Interviewer: The target is the bacterial transcriptional regulator CtsR: MQNRNISDIIEQYLKSILKESPSIEIKRSEIAQQFDCVPSQINYVIKTRFTVQNGYLVESKRGGGGYIRIEKVDLVDDAEYLNELIEYTGESITETDAFKVVQALYENHFLNRREANLILSTFNRNVLAFSDHEIEDIVRARILKSVINRLKCAD

The starting minibinder is: SRSKEVDELIAKLEKLVRLAEEKGFDADKAEFALDYVTSLEDDKDPDMVREIILDSFKDIDVEKNEEMREVMESIQ

Predicted structure:
């Protein structure tokens, strides 16, 4: 007997719709009602099963509209390497170490020179300008990881 | 004083890039680093510039070229 939980069922339903369209908008309450579960279960399924690593981009509207947009994307061949750079970046990164990551992205052709220079300009110390360098390093890491996660998606 | 030290490091990096090109090494990584450090505004950190130079040449065997080796030693 195959043991399936409600999360697996919701996941398969949403993926079946995404096979017919590259994106969908869903309302959490409507899906929760359809599967007789609470909306927080829908949030859990989205957070755990519809990740960039699995080939999905998710956008939800803050403030209780209840809508989630899910887009199916193709991953690039080098997604595992990009995951390694995300792990290296961590939860905080110094200006010097962030430069090394961007330089690696440039050298391996994920960014051209203009793109790399533009990204570097967004998180230099003088631009972030936090008096607390620990906060600066955390913000820099979040920006860089956002860029790397987007690079994992094929255009 | 700090600006002088950074200017000296940038000049050494320029020399290393030129030597790498003359000797047939792929200098593109180091040229990218040169462009970056020369575009920084005031308050450049010489320790940061030094680390960037060293990392940019980690894949080039500078020990086999006496002039490059001497420049790298002067940076460290």
């Amino acid at each position: 007997m195959q043991n399936r939980n409600i999360s697996d069922i919701i996941e398969q339903y949403l993926k079946s719709i995404l096979k017919e369209s590259p994106s969908i908008e869903i309302k959490r309450s409507e899906i929760a009602q359809q599967f007789d579960c609470v909306p927080s279960q829908i949030n859990y399924v989205i957070k755990t099963r519809f990740t960039v690593q699995n080939g999905y981009l998710v956008e939800s509207k803050r403030g209780g509209g209840g809508y989630i947009r899910i887009e199916k994307v193709d991953l690039v061949d080098d997604a595992e390497y990009l995951n390694e750079l995300i792990e290296y970046t961590g939860e905080s990164i110094t200006e010097t170490d962030a430069f090394k990551v961007v330089q690696a992205l440039y050298e391996n052709h994920f960014l051209n020179r203009r793109e790399a220079n533009l990204i570097l300009s967004t998180f230099n110390r003088n631009v972030l300008a936090f008096s607390d360098h620990e906060i600066e390093d955390i913000v820099r890491a979040r920006i860089l990881k956002s860029v790397i996660n987007r690079l994992k998606c094929a255009d | 004083s700090r600006s002088k030290e950074v200017d000296e490091l940038i000049a050494k990096l320029e020399k290393l890039v030129r030597l790498a090109e003359e000797k047939g090494f792929d200098a593109d990584k180091a040229e990218f680093a040169l462009d970056y450090v020369t575009s920084l505004e005031d308050d450049k950190d010489p320790d940061m510039v030094r680390e960037i130079i060293l990392d940019s040449f980690k894949d080039i065997d500078v020990e086999k070229n006496e002039e490059m080796r001497e420049v790298m030693e002067s940076i460290q």

Designer: All structures and binding effects here are computational predictions, with no experimental measurements behind them.

Interviewer: The first step is A33S/Y36V/D55E. Binder Ala33 and Tyr36 rest on target Phe99, Tyr36 also reaches Leu120 and hydrogen-bonds to Asn124, and binder Asp55 lies against target Lys100. Is the variant expected to bind less well?

Designer: Yes, much weaker binding is predicted, with no reliable pose. Valine probably cannot cover the nonpolar surface that tyrosine does, though any of these mutations could contribute. The starting design remains the current lead.

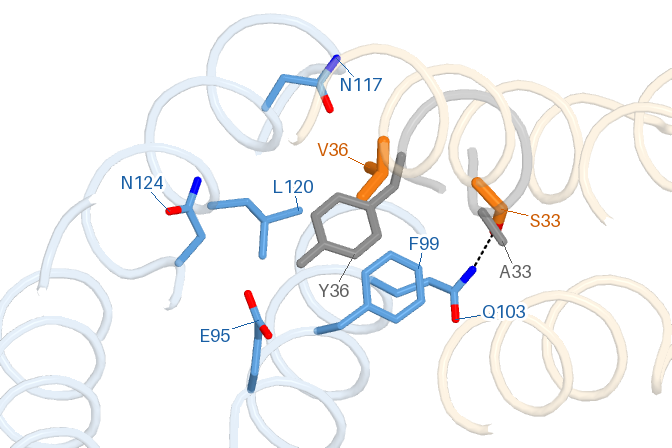
Y36V and A33S near target Phe99, Leu120 and Asn124, with old side chains gray, new ones orange and target residues blue. These views use one predicted model apiece and draw its polar contacts as dashes; some don't hold up in repeat predictions, and the text doesn't count them.

Interviewer: In E31D/Y36E/M48L/E51S, Tyr36 changes again. Binder Glu31 grazes target Arg113, Met48 touches target Glu95, and Glu51 meets target Thr96 and salt-bridges to Lys100. Will the target be bound less tightly in the model?

Designer: Far less tightly, the prediction says, and the binder finds no convincing placement. Putting a charge beside Phe99 and Leu120 while removing a salt bridge could both be costly.

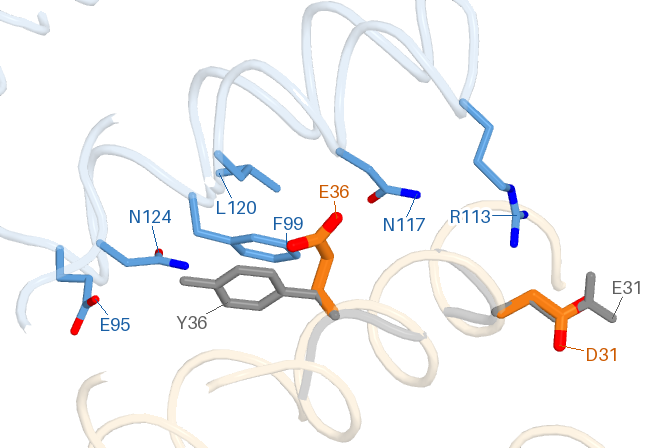
Y36E and E31D laid onto the earlier pose, with target Phe99, Arg113 and Leu120.

Interviewer: Y36K/M48G/E51T revisits the binder positions facing Phe99, Glu95 and Lys100. Is it predicted to gain or lose affinity?

Designer: It is predicted to lose a great deal, again without a trustworthy pose. Lysine is probably a poor substitute for the aromatic ring, and glycine may destabilize the binder's third helix. We keep the starting design.

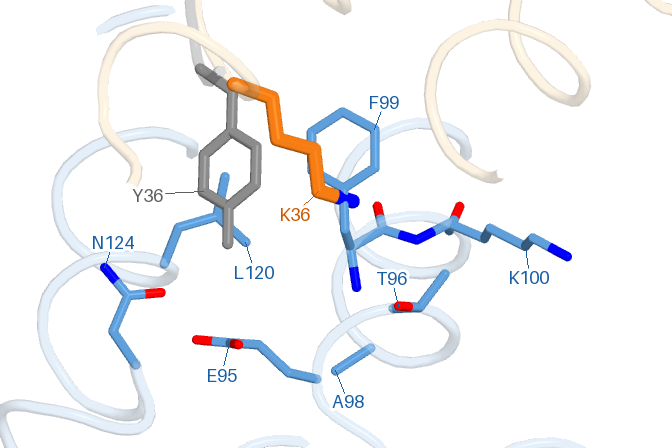
Y36K laid onto the earlier pose, with target Glu95, Phe99 and Leu120.

Interviewer: Next is D35E/D55F. Binder Asp35 hydrogen-bonds to target Asn117, and Asp55 sits against Lys100. How does this variant compare with the current lead?

Designer: It outperforms it in the prediction and becomes the current lead. Glu35 keeps the hydrogen bond and adds a salt bridge to target Arg113, while Phe55 lies against target Lys100 and Gln103. Those polar side chains have nonpolar stems that a ring can cover. Either mutation may supply the gain.

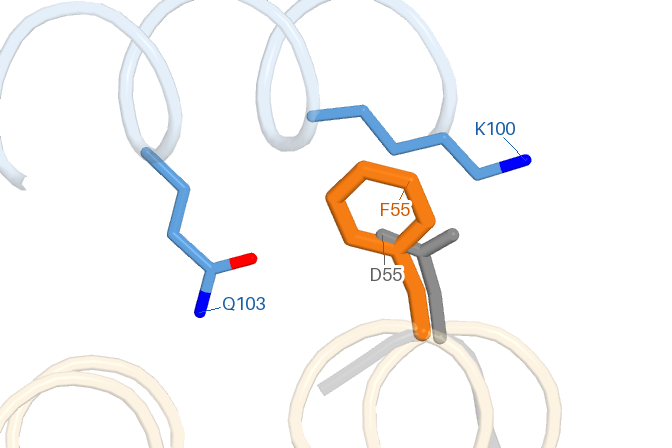
D55F beside target Lys100 and Gln103.

Interviewer: F32R/E35R/I52L/F55L replaces the new Glu35 and Phe55, along with binder Ile52, which touches Phe99, and Phe32, which nestles among target Phe99, Gln103, Tyr106, Arg113, Ala116 and Leu120. Could it weaken the modelled interaction?

Designer: Yes, severely, and no dependable pose is predicted. Arg32 would bring charge into a largely nonpolar pocket, and Arg35 would face the like charge of Arg113. The current lead stands.

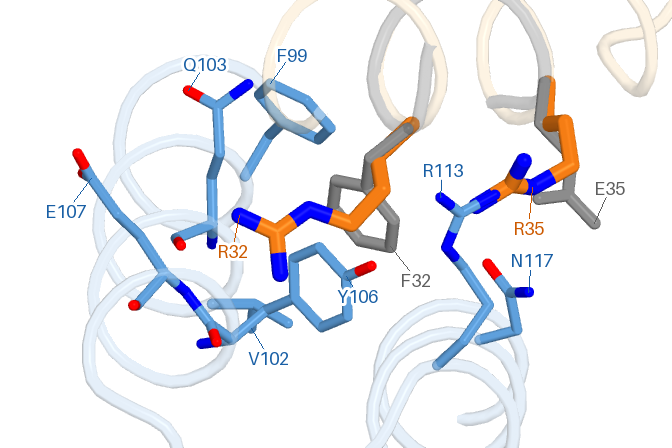
F32R and E35R laid onto the earlier pose, with target Phe99, Tyr106 and Arg113.

Interviewer: F32L/E35D/L54I/K58N changes that pocket residue and the partner of Arg113, plus binder Leu54 and Lys58, which have no lasting target contact. Is weaker binding expected?

Designer: No, better binding is predicted, and this becomes the current lead. Leu32 touches Gln103, Tyr106 and Ala116, and the restored Asp35 engages both Arg113 and Asn117. Ile54 reaches target Tyr44, and Asn58 hydrogen-bonds to the backbone of target Thr48. Binder Tyr36 trades its hydrogen bond to Asn124 for one to Glu95, while binder Asp28 loses its polar links to Tyr106 and Arg113. The credit cannot be divided, but the pocket apparently does not need an aromatic ring.

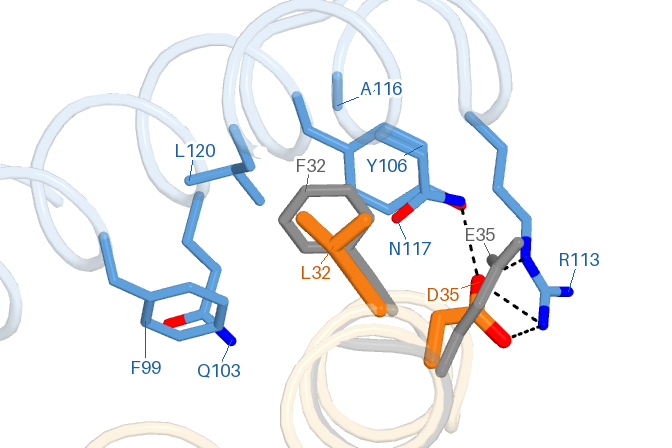
F32L and E35D with target Gln103, Tyr106, Arg113, Ala116 and Asn117.

Interviewer: In V37L/D47E/D59K, binder Val37 and Asp47 make no steady contact, and Asp59 sits near the like charge of target Glu107. Is the target predicted to be bound less tightly?

Designer: Yes, less tightly by prediction, so these are dropped. None of the new side chains holds on to the target. Removing a repulsion sounds helpful, and the contacts do not explain the decline.

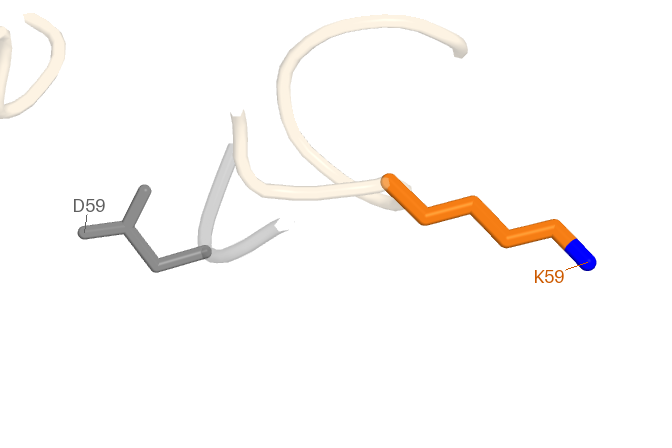
D59K, with no target residue near enough to draw.

Interviewer: Then comes L32E/K64E. Leu32 occupies the pocket by Tyr106, and binder Lys64 salt-bridges to target Asp8. Is the computed affinity likely to rise or fall?

Designer: It is expected to fall sharply, with no credible pose. Burying a carboxylate in that pocket would be expensive, and Glu64 could repel Asp8. Both charges tried at position 32 accompany a collapse, though neither is tested alone.

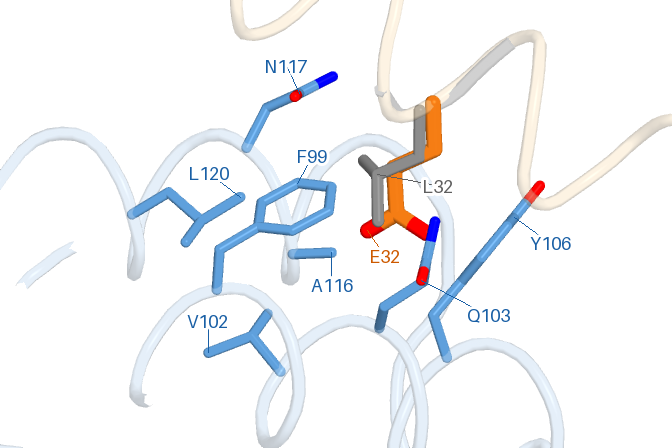
L32E laid onto the earlier pose, with target Phe99, Tyr106, Ala116 and Leu120.

Interviewer: For K29Y/D61T, binder Lys29 lies along Gln103 and Glu107, with a backbone hydrogen bond to the former and a salt bridge to the latter. Binder Asp61 is near target Asp8. How does the variant compare?

Designer: Its predicted affinity falls far short of the current lead's. Tyr29 keeps the packing and backbone bond but cannot form the salt bridge, and Thr61 has no steady partner. The pose shifts, and binder Asp28 leaves Tyr106. The bulky, uncharged ring may seat the helix less well.

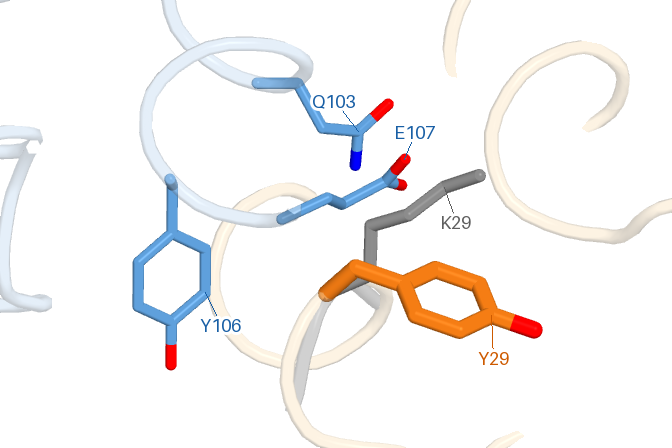
K29Y with target Gln103, Tyr106 and Glu107.

Interviewer: Consider D35W/F55Q. Asp35 pairs with Arg113 and Asn117, and Phe55 now touches target Thr51 and Gln53 as well as Lys100 and Gln103. Could this weaken the modelled interaction?

Designer: Yes, a large loss is predicted. Trp35 leans on Asn117 and Leu120 but gives up the salt bridge and hydrogen bond, and Gln55 retains only Lys100. Added bulk at 35 apparently cannot make up for these losses.

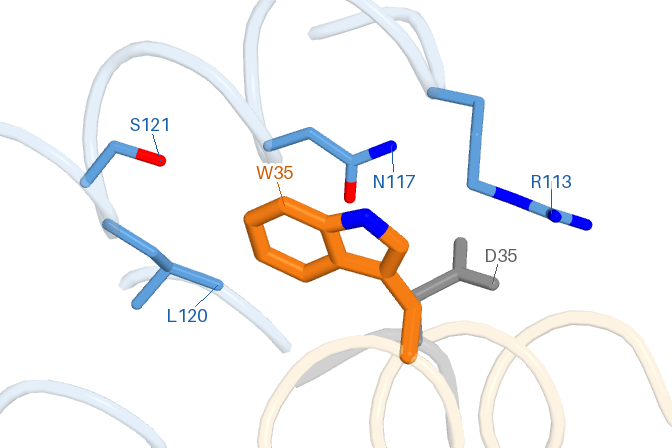
D35W with target Arg113, Asn117 and Leu120.

Interviewer: Now take D28M/K44H/N65Y. Binder Asp28 touches Tyr106, binder Lys44 salt-bridges to Glu95, and binder Asn65 has no steady contact. Is this variant expected to bind less well than the current lead?

Designer: No, stronger binding is predicted, making this the current lead. Met28 spreads across target Tyr106, Glu107 and His109, His44 hydrogen-bonds to Glu95, and Tyr65 stays uninvolved. The gain comes even though Lys29 loses its salt bridge. Methionine plausibly suits this spot because it covers more surface and removes a negative charge near Glu107, but its effect is not isolated.

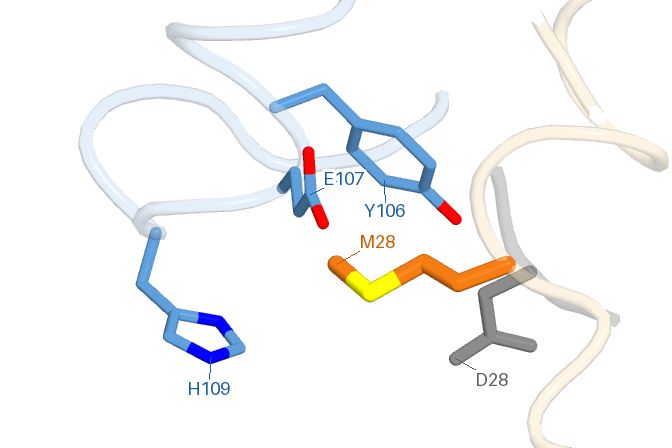
D28M with target Tyr106, Glu107 and His109.

Interviewer: K29A/H44K/I52K alters Lys29 on Gln103 and Glu107, His44 on Glu95, and Ile52 on Phe99. Is the target predicted to be bound less tightly?

Designer: Yes, far less tightly in the model. Ala29 keeps only the backbone bond, and Lys44 does not recover its salt bridge. Lys52 still touches Phe99, but binder Leu32 slips off that ring, and Tyr36 and Met48 stop packing against Glu95. The interface seems to loosen in several places.

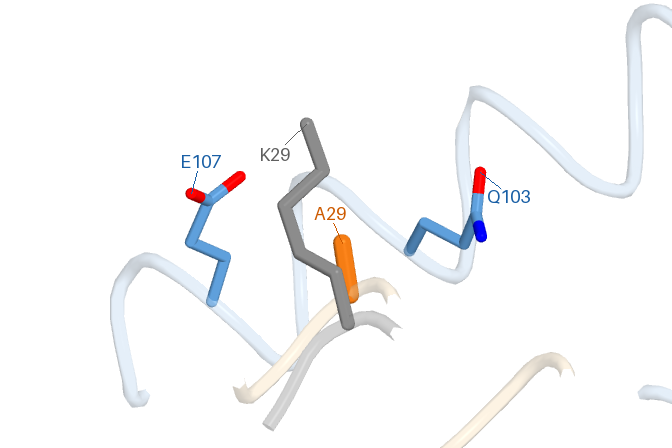
K29A with target Gln103 and Glu107.

Interviewer: K29S/E51L/F55N changes Lys29 again, with Glu51, which meets Thr96 and Lys100, and Phe55, which covers Lys100 and Gln103. Is it expected to gain or lose affinity?

Designer: It is expected to lose heavily. Ser29 adds a hydrogen bond to Glu107 but lacks lysine's packing. Leu51 forfeits the salt bridge and only brushes Thr96, and Asn55 loses Gln103. One new hydrogen bond probably cannot repay all that.

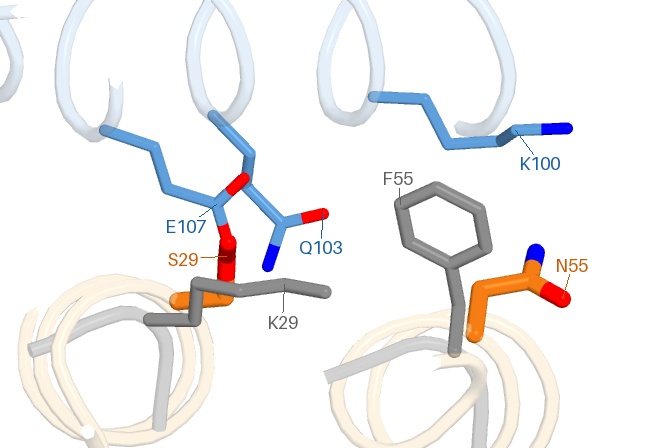
K29S and F55N with target Lys100, Gln103 and Glu107.

Interviewer: K29Q/D43P/M48A/I52F involves Lys29, Met48 on Glu95, Ile52 on Phe99, and binder Asp43, a loop residue without steady contact. How does it compare with the current lead?

Designer: It is predicted to fall short by a large margin. Gln29 hydrogen-bonds to Glu107 and reaches target Gln53, and Phe52 touches Thr96 and Phe99. However, Pro43 adds no contact, Ala48 loses Glu95, and Leu32 leaves Phe99. The larger ring may crowd the interface, or proline may strain the loop; the contacts do not settle it.

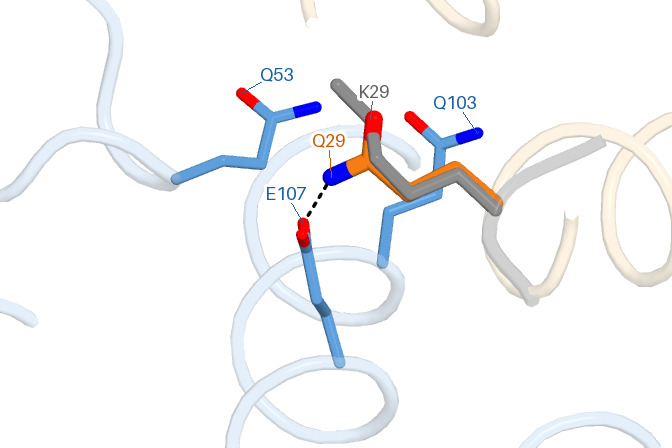
K29Q with target Gln53, Gln103 and Glu107.

Interviewer: In E31R/D35L/E51A, binder Glu31 and Asp35 both salt-bridge to Arg113, and Glu51 to Lys100. Could this weaken the modelled interaction?

Designer: Yes, it is predicted to weaken it greatly. Those salt bridges vanish: Arg31 hardly meets Arg113, Leu35 merely rests against Arg113 and Asn117, and Ala51 skims Thr96. Leu32 and Ala33 also lose Phe99. New hydrogen bonds from binder Asp43 and His44 to target Asn126 seem insufficient to replace the charge pairing.

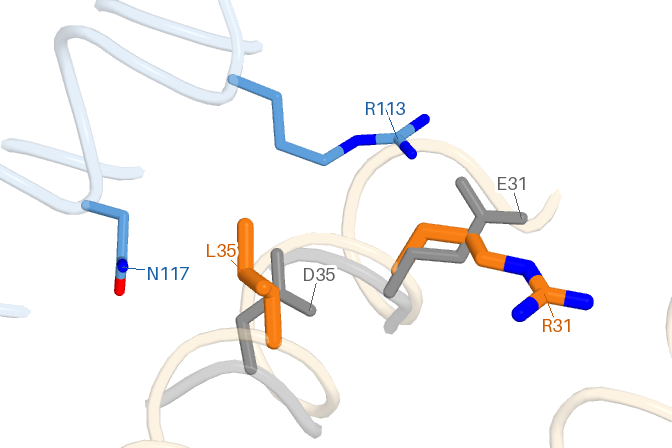
D35L and E31R with target Arg113 and Asn117.

Interviewer: E31D/I52K shortens the acid paired with Arg113 and again replaces the isoleucine on Phe99. Is the variant expected to bind less well?

Designer: Yes, weaker binding is predicted, though the drop is smaller than in the earlier step containing I52K. Asp31 touches Arg113 without a salt bridge, perhaps for lack of reach. Lys52 gains a salt bridge to Glu95 and a hydrogen bond to Thr96, but His44 and Met48 lose Glu95, and Leu32 swaps Phe99 for target Val102. Lysine may simply displace existing contacts.

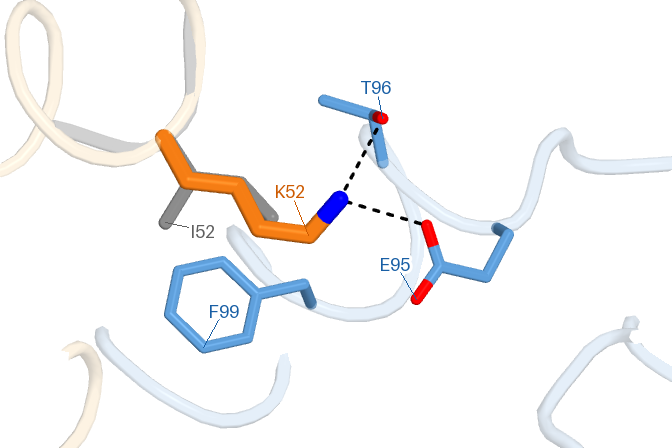
I52K with target Glu95, Thr96 and Phe99.

Interviewer: In Y36N/F55W, Tyr36 hydrogen-bonds to Glu95 and covers Phe99, Leu120 and Asn124, while Phe55 spans Lys100 and Gln103. Will the target be bound less tightly in the model?

Designer: Yes, much less tightly according to the prediction. Asn36 retains only Phe99, and Trp55, despite its size, only Lys100. Asparagine is probably too small for this patch, and the larger ring may fit poorly. The current lead stays.

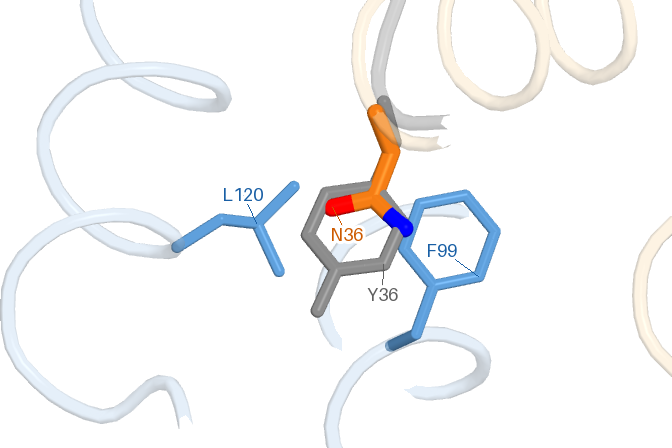
Y36N with target Phe99 and Leu120.

Interviewer: Which design comes out best overall?

Designer: The current lead, which carries D28M/F32L/K44H/L54I/D55F/K58N/N65Y, with position 35 back at aspartate. It has a confidently modelled interface and is predicted to bind far better than the starting design. Its sequence is: SRSKEVDELIAKLEKLVRLAEEKGFDAMKAELALDYVTSLEDDHDPDMVREIIIFSFNDIDVEKYEEMREVMESIQ

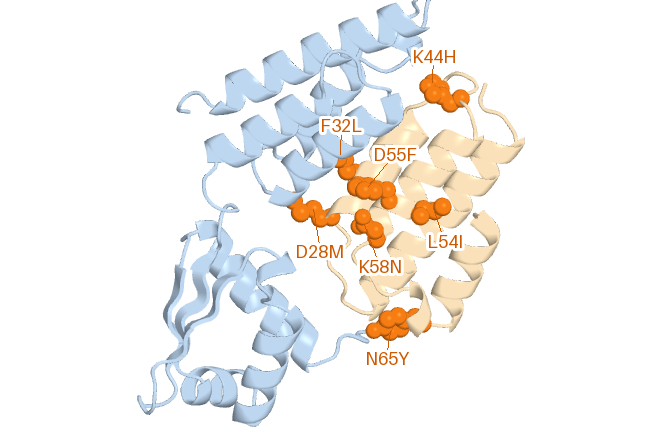
The final complex, with the target pale blue, the binder pale orange and side chains differing from the start as orange spheres.

Interviewer: What does this target want from a binder?

Designer: The predictions favor a nonpolar center over target Phe99, Tyr106, Ala116 and Leu120, supplied by binder Leu32, Ala33, Tyr36 and Ile52. Beside it, they favor methionine at 28 against Tyr106 and His109, the long lysine at 29 along Gln103 and Glu107, and phenylalanine at 55 across Lys100 and Gln103. At the edges, Glu31 and Asp35 pair with target Arg113, Glu51 pairs with Lys100, and His44 and Met48 join Tyr36 at Glu95.

They disfavor charge at 32, small or charged replacements for Tyr36, lysine at 52, losing the acids at 35 and 51, and replacing Lys29 or Phe55. Because the mutations always come in groups, these preferences are inferences, firmest where they recur across different steps.